The starting design was an 80-residue helical minibinder that lay with its second and third helices against an antibiotic biosynthesis monooxygenase from Rhodospirillales. All structures and binding outcomes described here are computational estimates, and none has been measured.

Target sequence: MFVIVAEFLIKPEKIADFHKVIGKQAEASVAEEAGCLQFDVVQSEENPAAFILYEVYANAAAFDEDHITIPRFEKFLAEANTMVAEDPLVRRMTRIFANAE

Starting binder sequence: MREIVEEMLRDIRRFYEENRDDLLATERMLFHIFMEYLEELLEAVDEGDEEKIGESLYRVKLAYVDYVRPIIARIRKEKQ

Predicted complex (target, then binder):
């Protein structure tokens, strides 16, 4: 399983807006993209402006060739760009163990 | 092919360093992703792995057309 870990730092006054925007993106990605298997969003307890997206894809192409090229992603980036305090970071990973199911 | 990929990576890095303040935060994120694709392509070329080269090259071409070229064109137009 291919994993993307994305880190967003949000302007304090935009946190509520980001909740709505990222929730829609997460839900739509799993519902509409066959290769997007999981899309979790977590918020830091210590810094409410800090978010991590944990995205599980069937393979790297599901992210690099499908997810990132869909118009919905472009719209998400346009909205996020008005909300971020710093450049988002994206890390490419392999899920080597999953406990559940 | 190695020299061409190296030259492209140098050119993209130079463009990024010279224009980063004119890029949007999410565009800077996208450029970092693209530079990683070029580094992966270079590694595949060095390894002589034809399948990895084909996959990495396709990924580079797709990203270039999808967002790198349009962003570069926008910045150049704005500086005219």
């Amino acid at each position: 399983m291919f994993v993307i870990v994305a880190e967003f730092l949000i302007k304090p006054e935009k946190i509520a807006d980001f909740h709505k925007v990222i929730g829609k993106q997460a839900e739509a990605s799993v519902a509409e993209e066959a290769g997007c298997l999981q899309f979790d969003v977590v918020q830091s307890e210590e810094n409410p402006a800090a978010f991590i997206l944990y995205e599980v894809y069937a393979n790297a192409a599901a992210f690099d060739e499908d997810h990132i090229t869909i118009p919905r992603f472009e719209k998400f980036l346009a909205e996020a760009n008005t909300m971020v305090a710093e450049d988002p970071l994206v890390r490419r990973m392999t899920r080597i163990f999953a406990n559940a199911e | 092919m190695r020299e061409i990929v190296e030259e492209m990576l140098r050119d993209i890095r130079r463009f990024y360093e010279e224009n980063r303040d004119d890029l949007l935060a999410t565009e800077r994120m996208l450029f970092h992703i693209f530079m990683e694709y070029l580094e992966e392509l270079l590694e595949a070329v060095d390894e002589g792995d034809e399948e990895k080269i084909g996959e990495s090259l396709y990924r580079v071409k797709l990203a270039y057309v999808d967002y790198v070229r349009p962003i570069i064109a926008r910045i150049r137009k704005e500086k005219q």

The binder's second helix covered a nonpolar patch, with T26, M29 and L30 against target L77, M29 also reaching target P88, and M29 and I33 sharing target V90. At one edge, binder L24, T26 and the backbone of A25 met target N81, while binder R28 formed a salt bridge with target D87. Further along, binder Y37 hydrogen-bonded to target D64 and binder E40 paired with target R92. On the binder's third helix, Y58 and L62 rested on target E65, L62 also touched target T69, and R59 paired with target D64 while lying near the like charge of target R92.

Round 1 changed the binder's Y to R at position 58 and L to W at position 62, and the variant ranked far lower than the start. R58 formed a salt bridge with target E65, but W62 only grazed target T69, where leucine had fitted against both residues. The bulky indole may have suited that surface poorly, although this round could not separate the two changes.

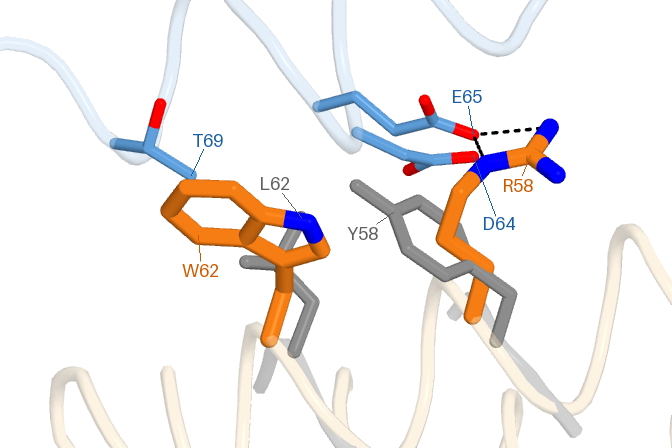
Y to R at position 58 and L to W at position 62, with old side chains gray, new ones orange and target D64, E65 and T69 blue. Dashes in these pictures mark polar contacts in a single prediction; the description keeps to bonds found in a majority of the models.

Round 2 changed T to I at position 26 of the starting design, giving a much poorer predicted binder. Isoleucine kept threonine's contacts with target L77 and N81 and added target P88, so the contacts did not explain the drop. Possibly a small polar side chain suited the neighbourhood of the target's N81 amide better.

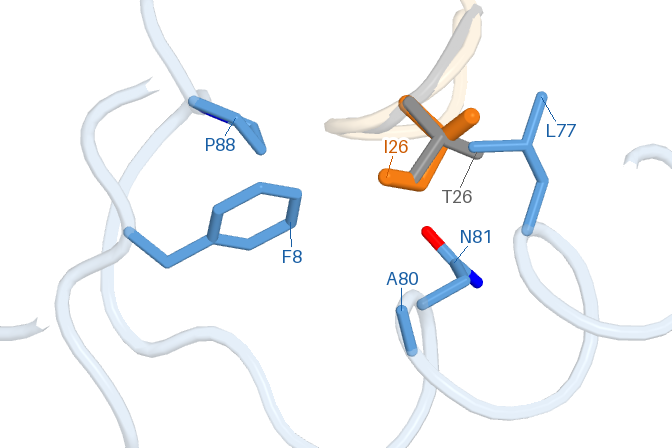
T to I at position 26, beside target L77, A80, N81 and P88.

In round 3, A to N at position 25 came with H to R at position 32, and the modelled interaction got much weaker. Alanine had touched target D87 and made a backbone hydrogen bond to target N81, whereas histidine had no consistent partner. The variant could not be placed reliably on the target, leaving no new contacts to interpret.

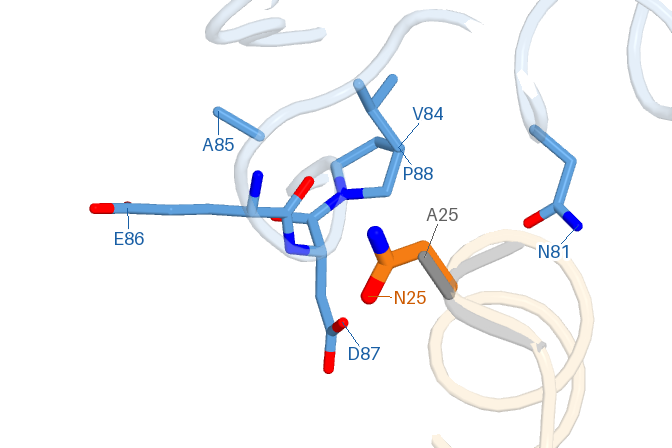
A to N at position 25, overlaid on the starting pose near target N81, V84, E86 and D87.

Round 4 combined A to N at position 25 with R to H at position 59. It too ranked far below the start. Histidine, shorter and mostly uncharged, would be unlikely to preserve arginine's salt bridge with target D64, but the binding geometry was too uncertain to confirm that loss.

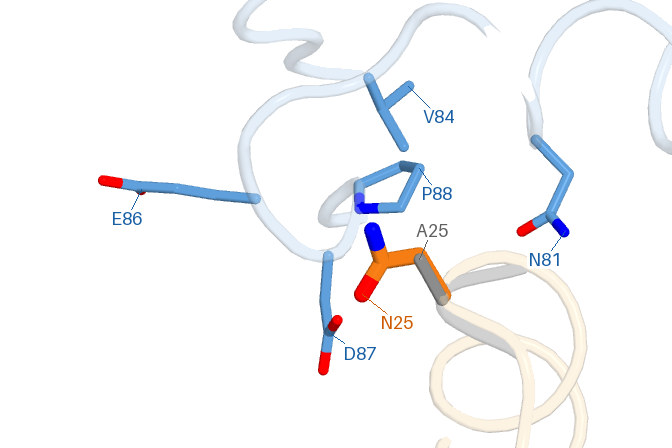
A to N at position 25, superimposed on the starting pose with target N81, E86, D87 and P88.

Round 5 made the change from A to N at position 25 alone, and the design was predicted to bind far worse. Again no dependable placement emerged. In the starting background, replacing the small alanine beside target N81 and D87 was therefore enough to unsettle the model, and the starting design remained the current lead.

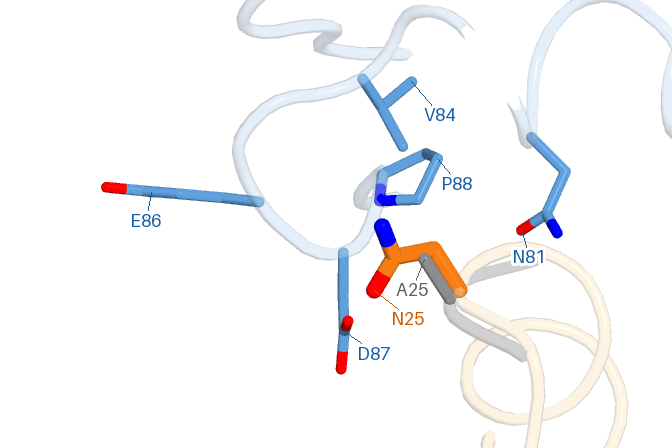
A to N at position 25, laid over the starting pose among target N81, V84, D87 and P88.

Round 6 paired A to N at position 25 with D to K at position 66. This design ranked higher and became the current lead, carrying both changes forward. N25 kept the backbone hydrogen bond to target N81, lay against target V84 and E86, and hydrogen-bonded to target D87. Where D66 had only brushed target I68 and T69, K66 rested on T69 and formed a salt bridge with target E74. Binder Y67 gained packing and a hydrogen bond at target I68, the latter to its backbone, while binder L62 left target T69. Replacing a negative charge with a positive one near a glutamate plausibly anchored the third helix and let the asparagine settle, though lysine was never tested alone.

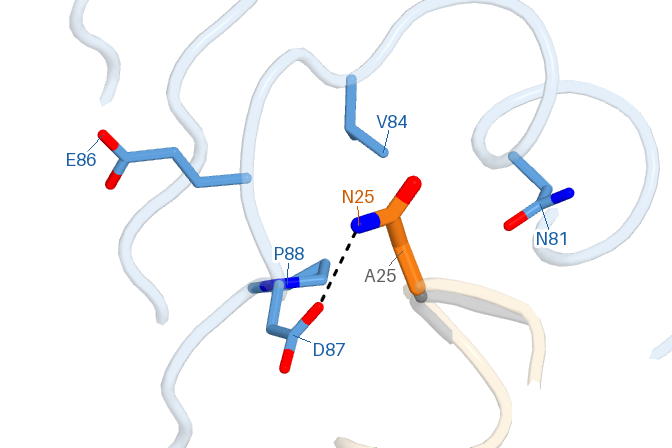
A to N at position 25, surrounded by target N81, V84, E86, D87 and P88.

Round 7 applied T to I at position 26 to the new lead, and the modelled interaction weakened. Isoleucine again reached target P88, but the backbone hydrogen bonds from binder positions 25 and 26 to target N81 disappeared. Binder M29 also came off target L77, and binder Y67 lost its packing against target I68. The larger side chain seemed to gain its contact at its neighbours' expense.

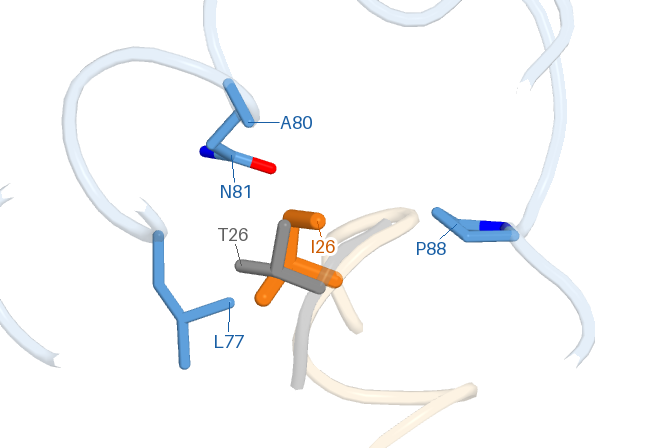
T to I at position 26, facing target L77, A80, N81 and P88.

Changing L to N at position 24 in round 8 left the ranking about the same, and the change was not kept. Both side chains lay against target N81, suggesting that this binder loop position did not depend on a nonpolar residue.

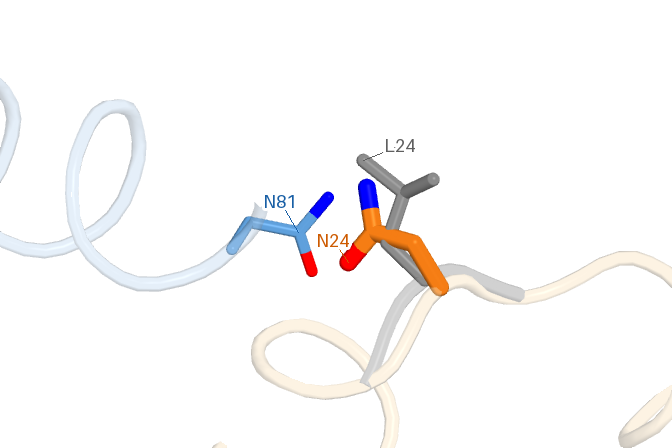
L to N at position 24, next to target N81.

Round 9 brought together T to I at position 26 and R to H at position 59, producing a poorer predicted binder than the current lead. I26 added target A80 and P88, and binder Y67 reached target L77, but the backbone hydrogen bonds to target N81 and binder M29's contact with L77 were lost again. H59 exchanged the salt bridge with target D64 for a hydrogen bond to target E65. The losses resembled those from isoleucine alone.

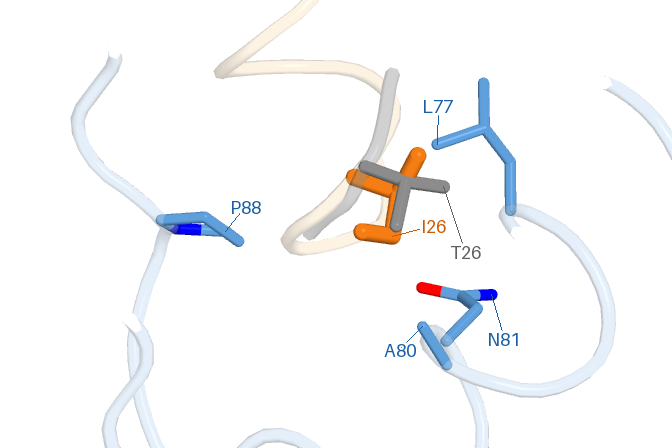
T to I at position 26, shown with target L77, A80, N81 and P88.

With N to T at position 25 and E to L at position 36, round 10 ranked far lower. T25 made an additional hydrogen bond to target N81 and still touched target V84, but it no longer reached target E86 or D87. L36 lost the glancing contact that glutamate had made with target R92. Either the reduced reach along the target loop or the removal of an acid near that arginine could have mattered.

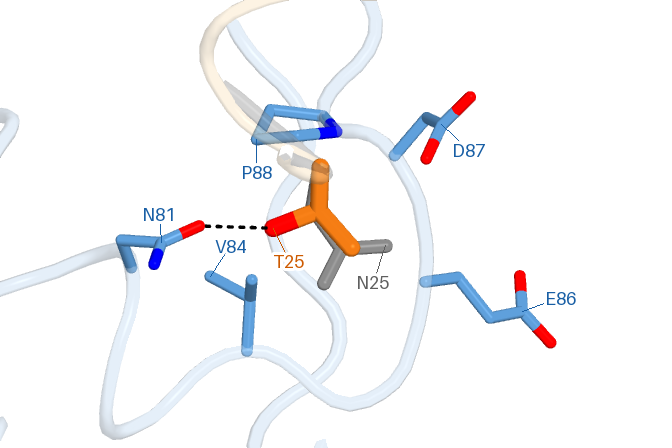
N to T at position 25, near target N81, V84, E86 and D87.

Round 11 changed N to Q at position 25 and R to Q at position 28, and the result was predicted to bind worse. Both glutamines touched target D87, but asparagine's hydrogen bond and arginine's salt bridge to it were gone. Simple contact with this carboxylate appeared to be a poor substitute for polar pairing, though the cost could not be divided between the changes.

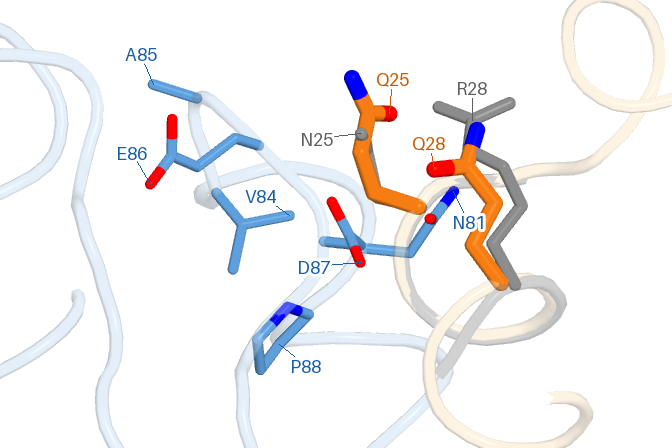
N to Q at position 25 and R to Q at position 28, alongside target N81, V84, E86 and D87.

In round 12, I to K at position 33 made the modelled interaction much weaker. Isoleucine had sat against V90 on a target strand, and the lysine variant had no trustworthy docked arrangement. A charged group would probably be costly to bury against valine, which offers nothing to replace its lost water.

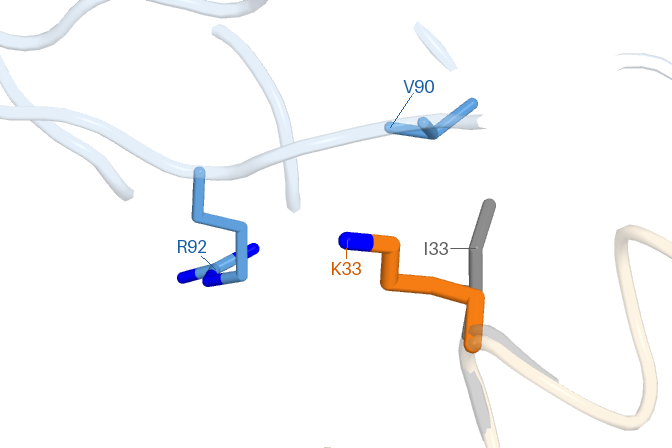
I to K at position 33, overlaid on the current lead's pose beside target V90 and R92.

Round 13 tested R to H at position 59 alone, and predicted binding was essentially unchanged, so the current lead kept arginine. Histidine touched target D64 and E65 and hydrogen-bonded to the latter. That bond, with relief from the like charge of target R92, may have offset the lost salt bridge to target D64. The result also pointed to isoleucine as the main liability in round 9.

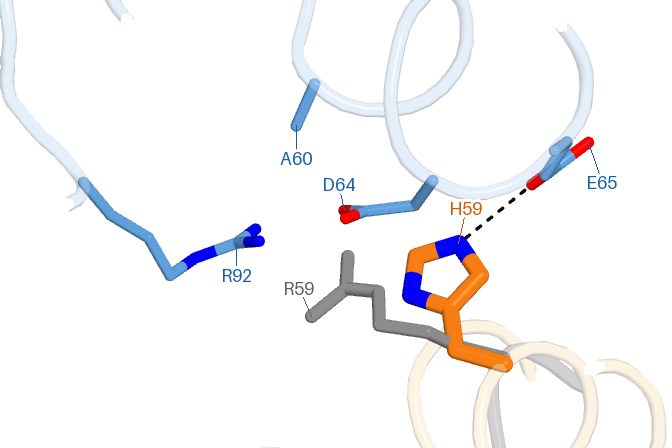
R to H at position 59, among target A60, D64, E65 and R92.

Round 14 introduced N to R at position 25 and I to S at position 33, and it ranked lower. R25 stretched along the target loop from V84 to D87, hydrogen-bonding to the backbone of target A85 and forming a salt bridge with D87. The small, polar S33 lost isoleucine's hold on target V90. That lost nonpolar contact may have outweighed the arginine's gains, but neither change was isolated.

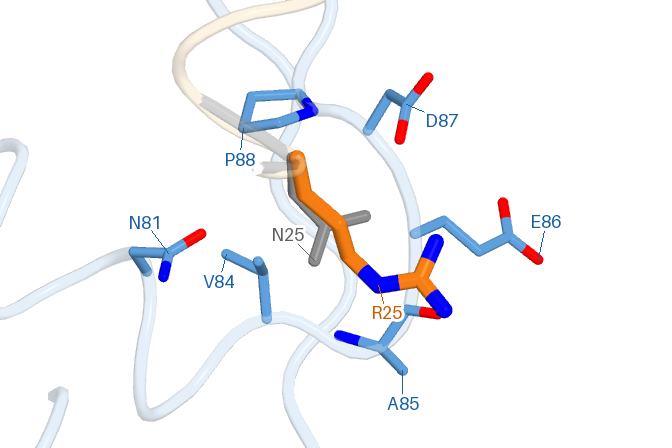
N to R at position 25, with target N81, V84, A85, E86 and D87.

R to Y at position 28, in round 15, gave a much poorer predicted binder. Tyrosine still lay against target D87 but could not supply a salt bridge. Binder N25 also lost its hydrogen bond to that aspartate, and binder I33 came away from target V90. A new salt bridge between binder R59 and target E65 apparently did not compensate for the disturbance along the second helix.

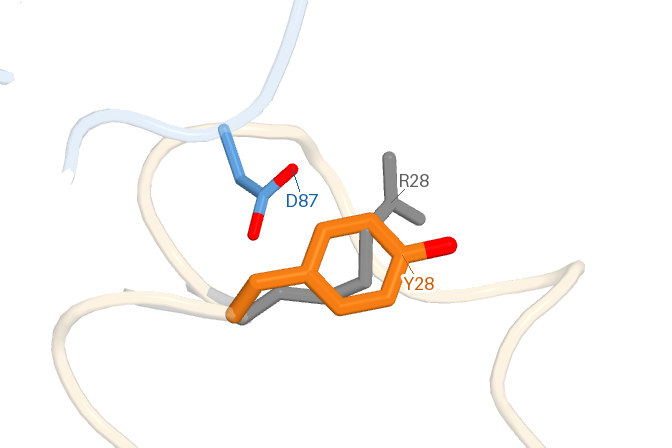
R to Y at position 28, opposite target D87.

Round 16 changed L to F at position 30 and E to M at position 36, and the pair was predicted to bind worse. F30 extended from target L77 to target I68 and F73, and M36 made fuller contact with target R92, yet binder M29 lost target L77. The ring may have crowded its neighbour, or the missing acid at position 36 may have counted, as was possible in round 10.

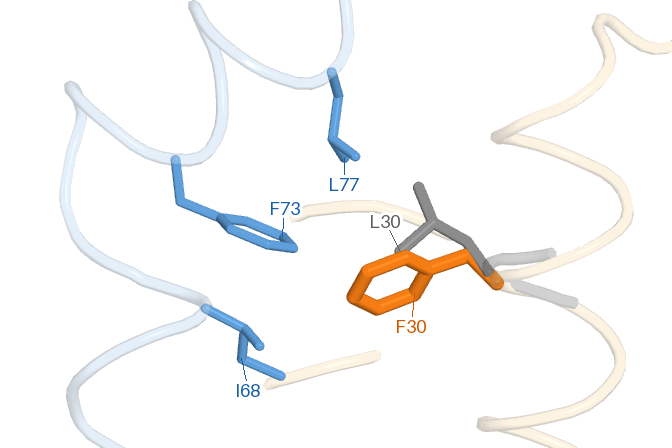
L to F at position 30, beside target I68, F73 and L77.

In round 17, Y to R at position 58 was made alone. The modelled interaction got stronger, and this design became the current lead. Arginine preserved tyrosine's packing against target E65 and added a salt bridge, a likely advantage on this acidic stretch of helix. That cast suspicion on the tryptophan in round 1, although the two rounds began from different designs.

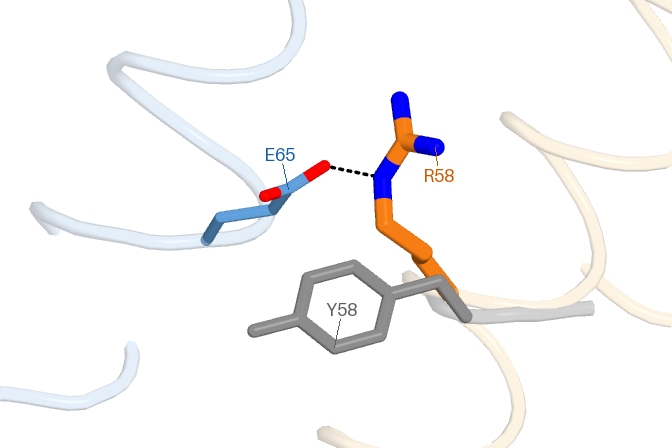
Y to R at position 58, facing target E65.

Round 18 changed S to T at position 56 and K to R at position 77, and the variant ranked about level with the current lead. Neither binder position engaged the target consistently before or after these conservative changes, and neither change was kept.

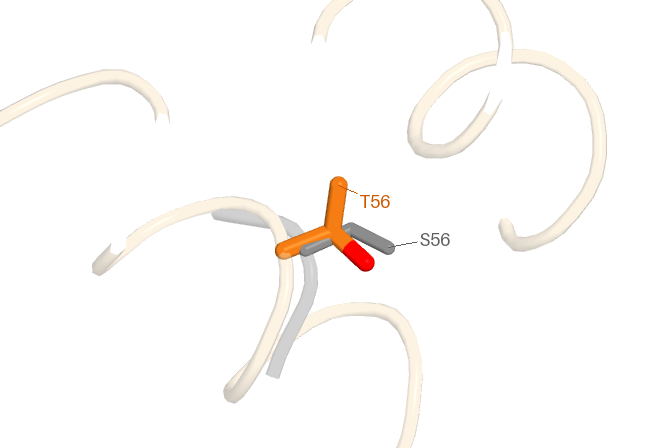
S to T at position 56, with no target residue near enough to be drawn.

The best design overall was the one from round 17, which ranked higher than the start and had a confidently predicted interface. It carried A to N at position 25, Y to R at position 58 and D to K at position 66.

Final binder sequence: MREIVEEMLRDIRRFYEENRDDLLNTERMLFHIFMEYLEELLEAVDEGDEEKIGESLRRVKLAYVKYVRPIIARIRKEKQ

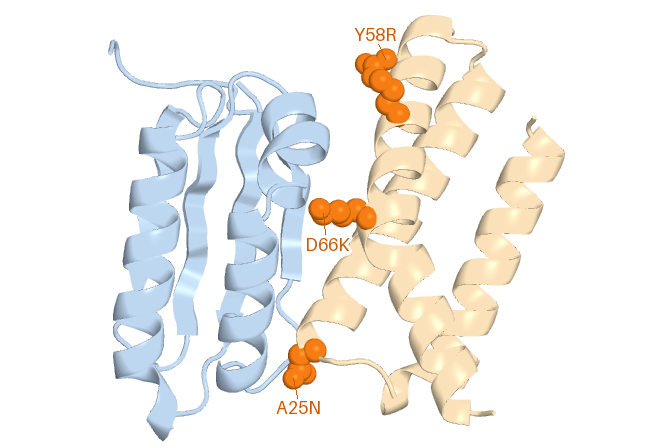
The whole final complex, with the target pale blue, the binder pale orange and side chains that differ from the start as orange spheres.

Taken together, the predictions favored a closely fitted nonpolar centre bordered by partners for the target's acids. Binder M29, L30 and I33 covered target L77, P88 and V90, while the small T26 accompanied backbone hydrogen bonds to target N81. Around them, long basic side chains supplied salt bridges: binder R28 to target D87, R58 to target E65 and K66 to target E74. Binder N25 offered a hydrogen bond to target D87, but was favored only alongside K66. Binder Y37, E40 and Y67 made polar contacts with target D64, R92 and the I68 backbone respectively, though their importance went untested. Binder positions 24 and 59 tolerated asparagine and histidine respectively.

The predictions disfavored isoleucine at binder position 26, lysine at 33 and tyrosine at 28. With less certainty, because they came in paired changes, they also argued against serine at 33, glutamine at 28, large aromatics at 30 or 62, and nonpolar replacements for binder E36. Extra contact was generally not rewarded when it displaced the hydrogen bonds to target N81, the pairing with target D87 or the packing over target L77 and V90.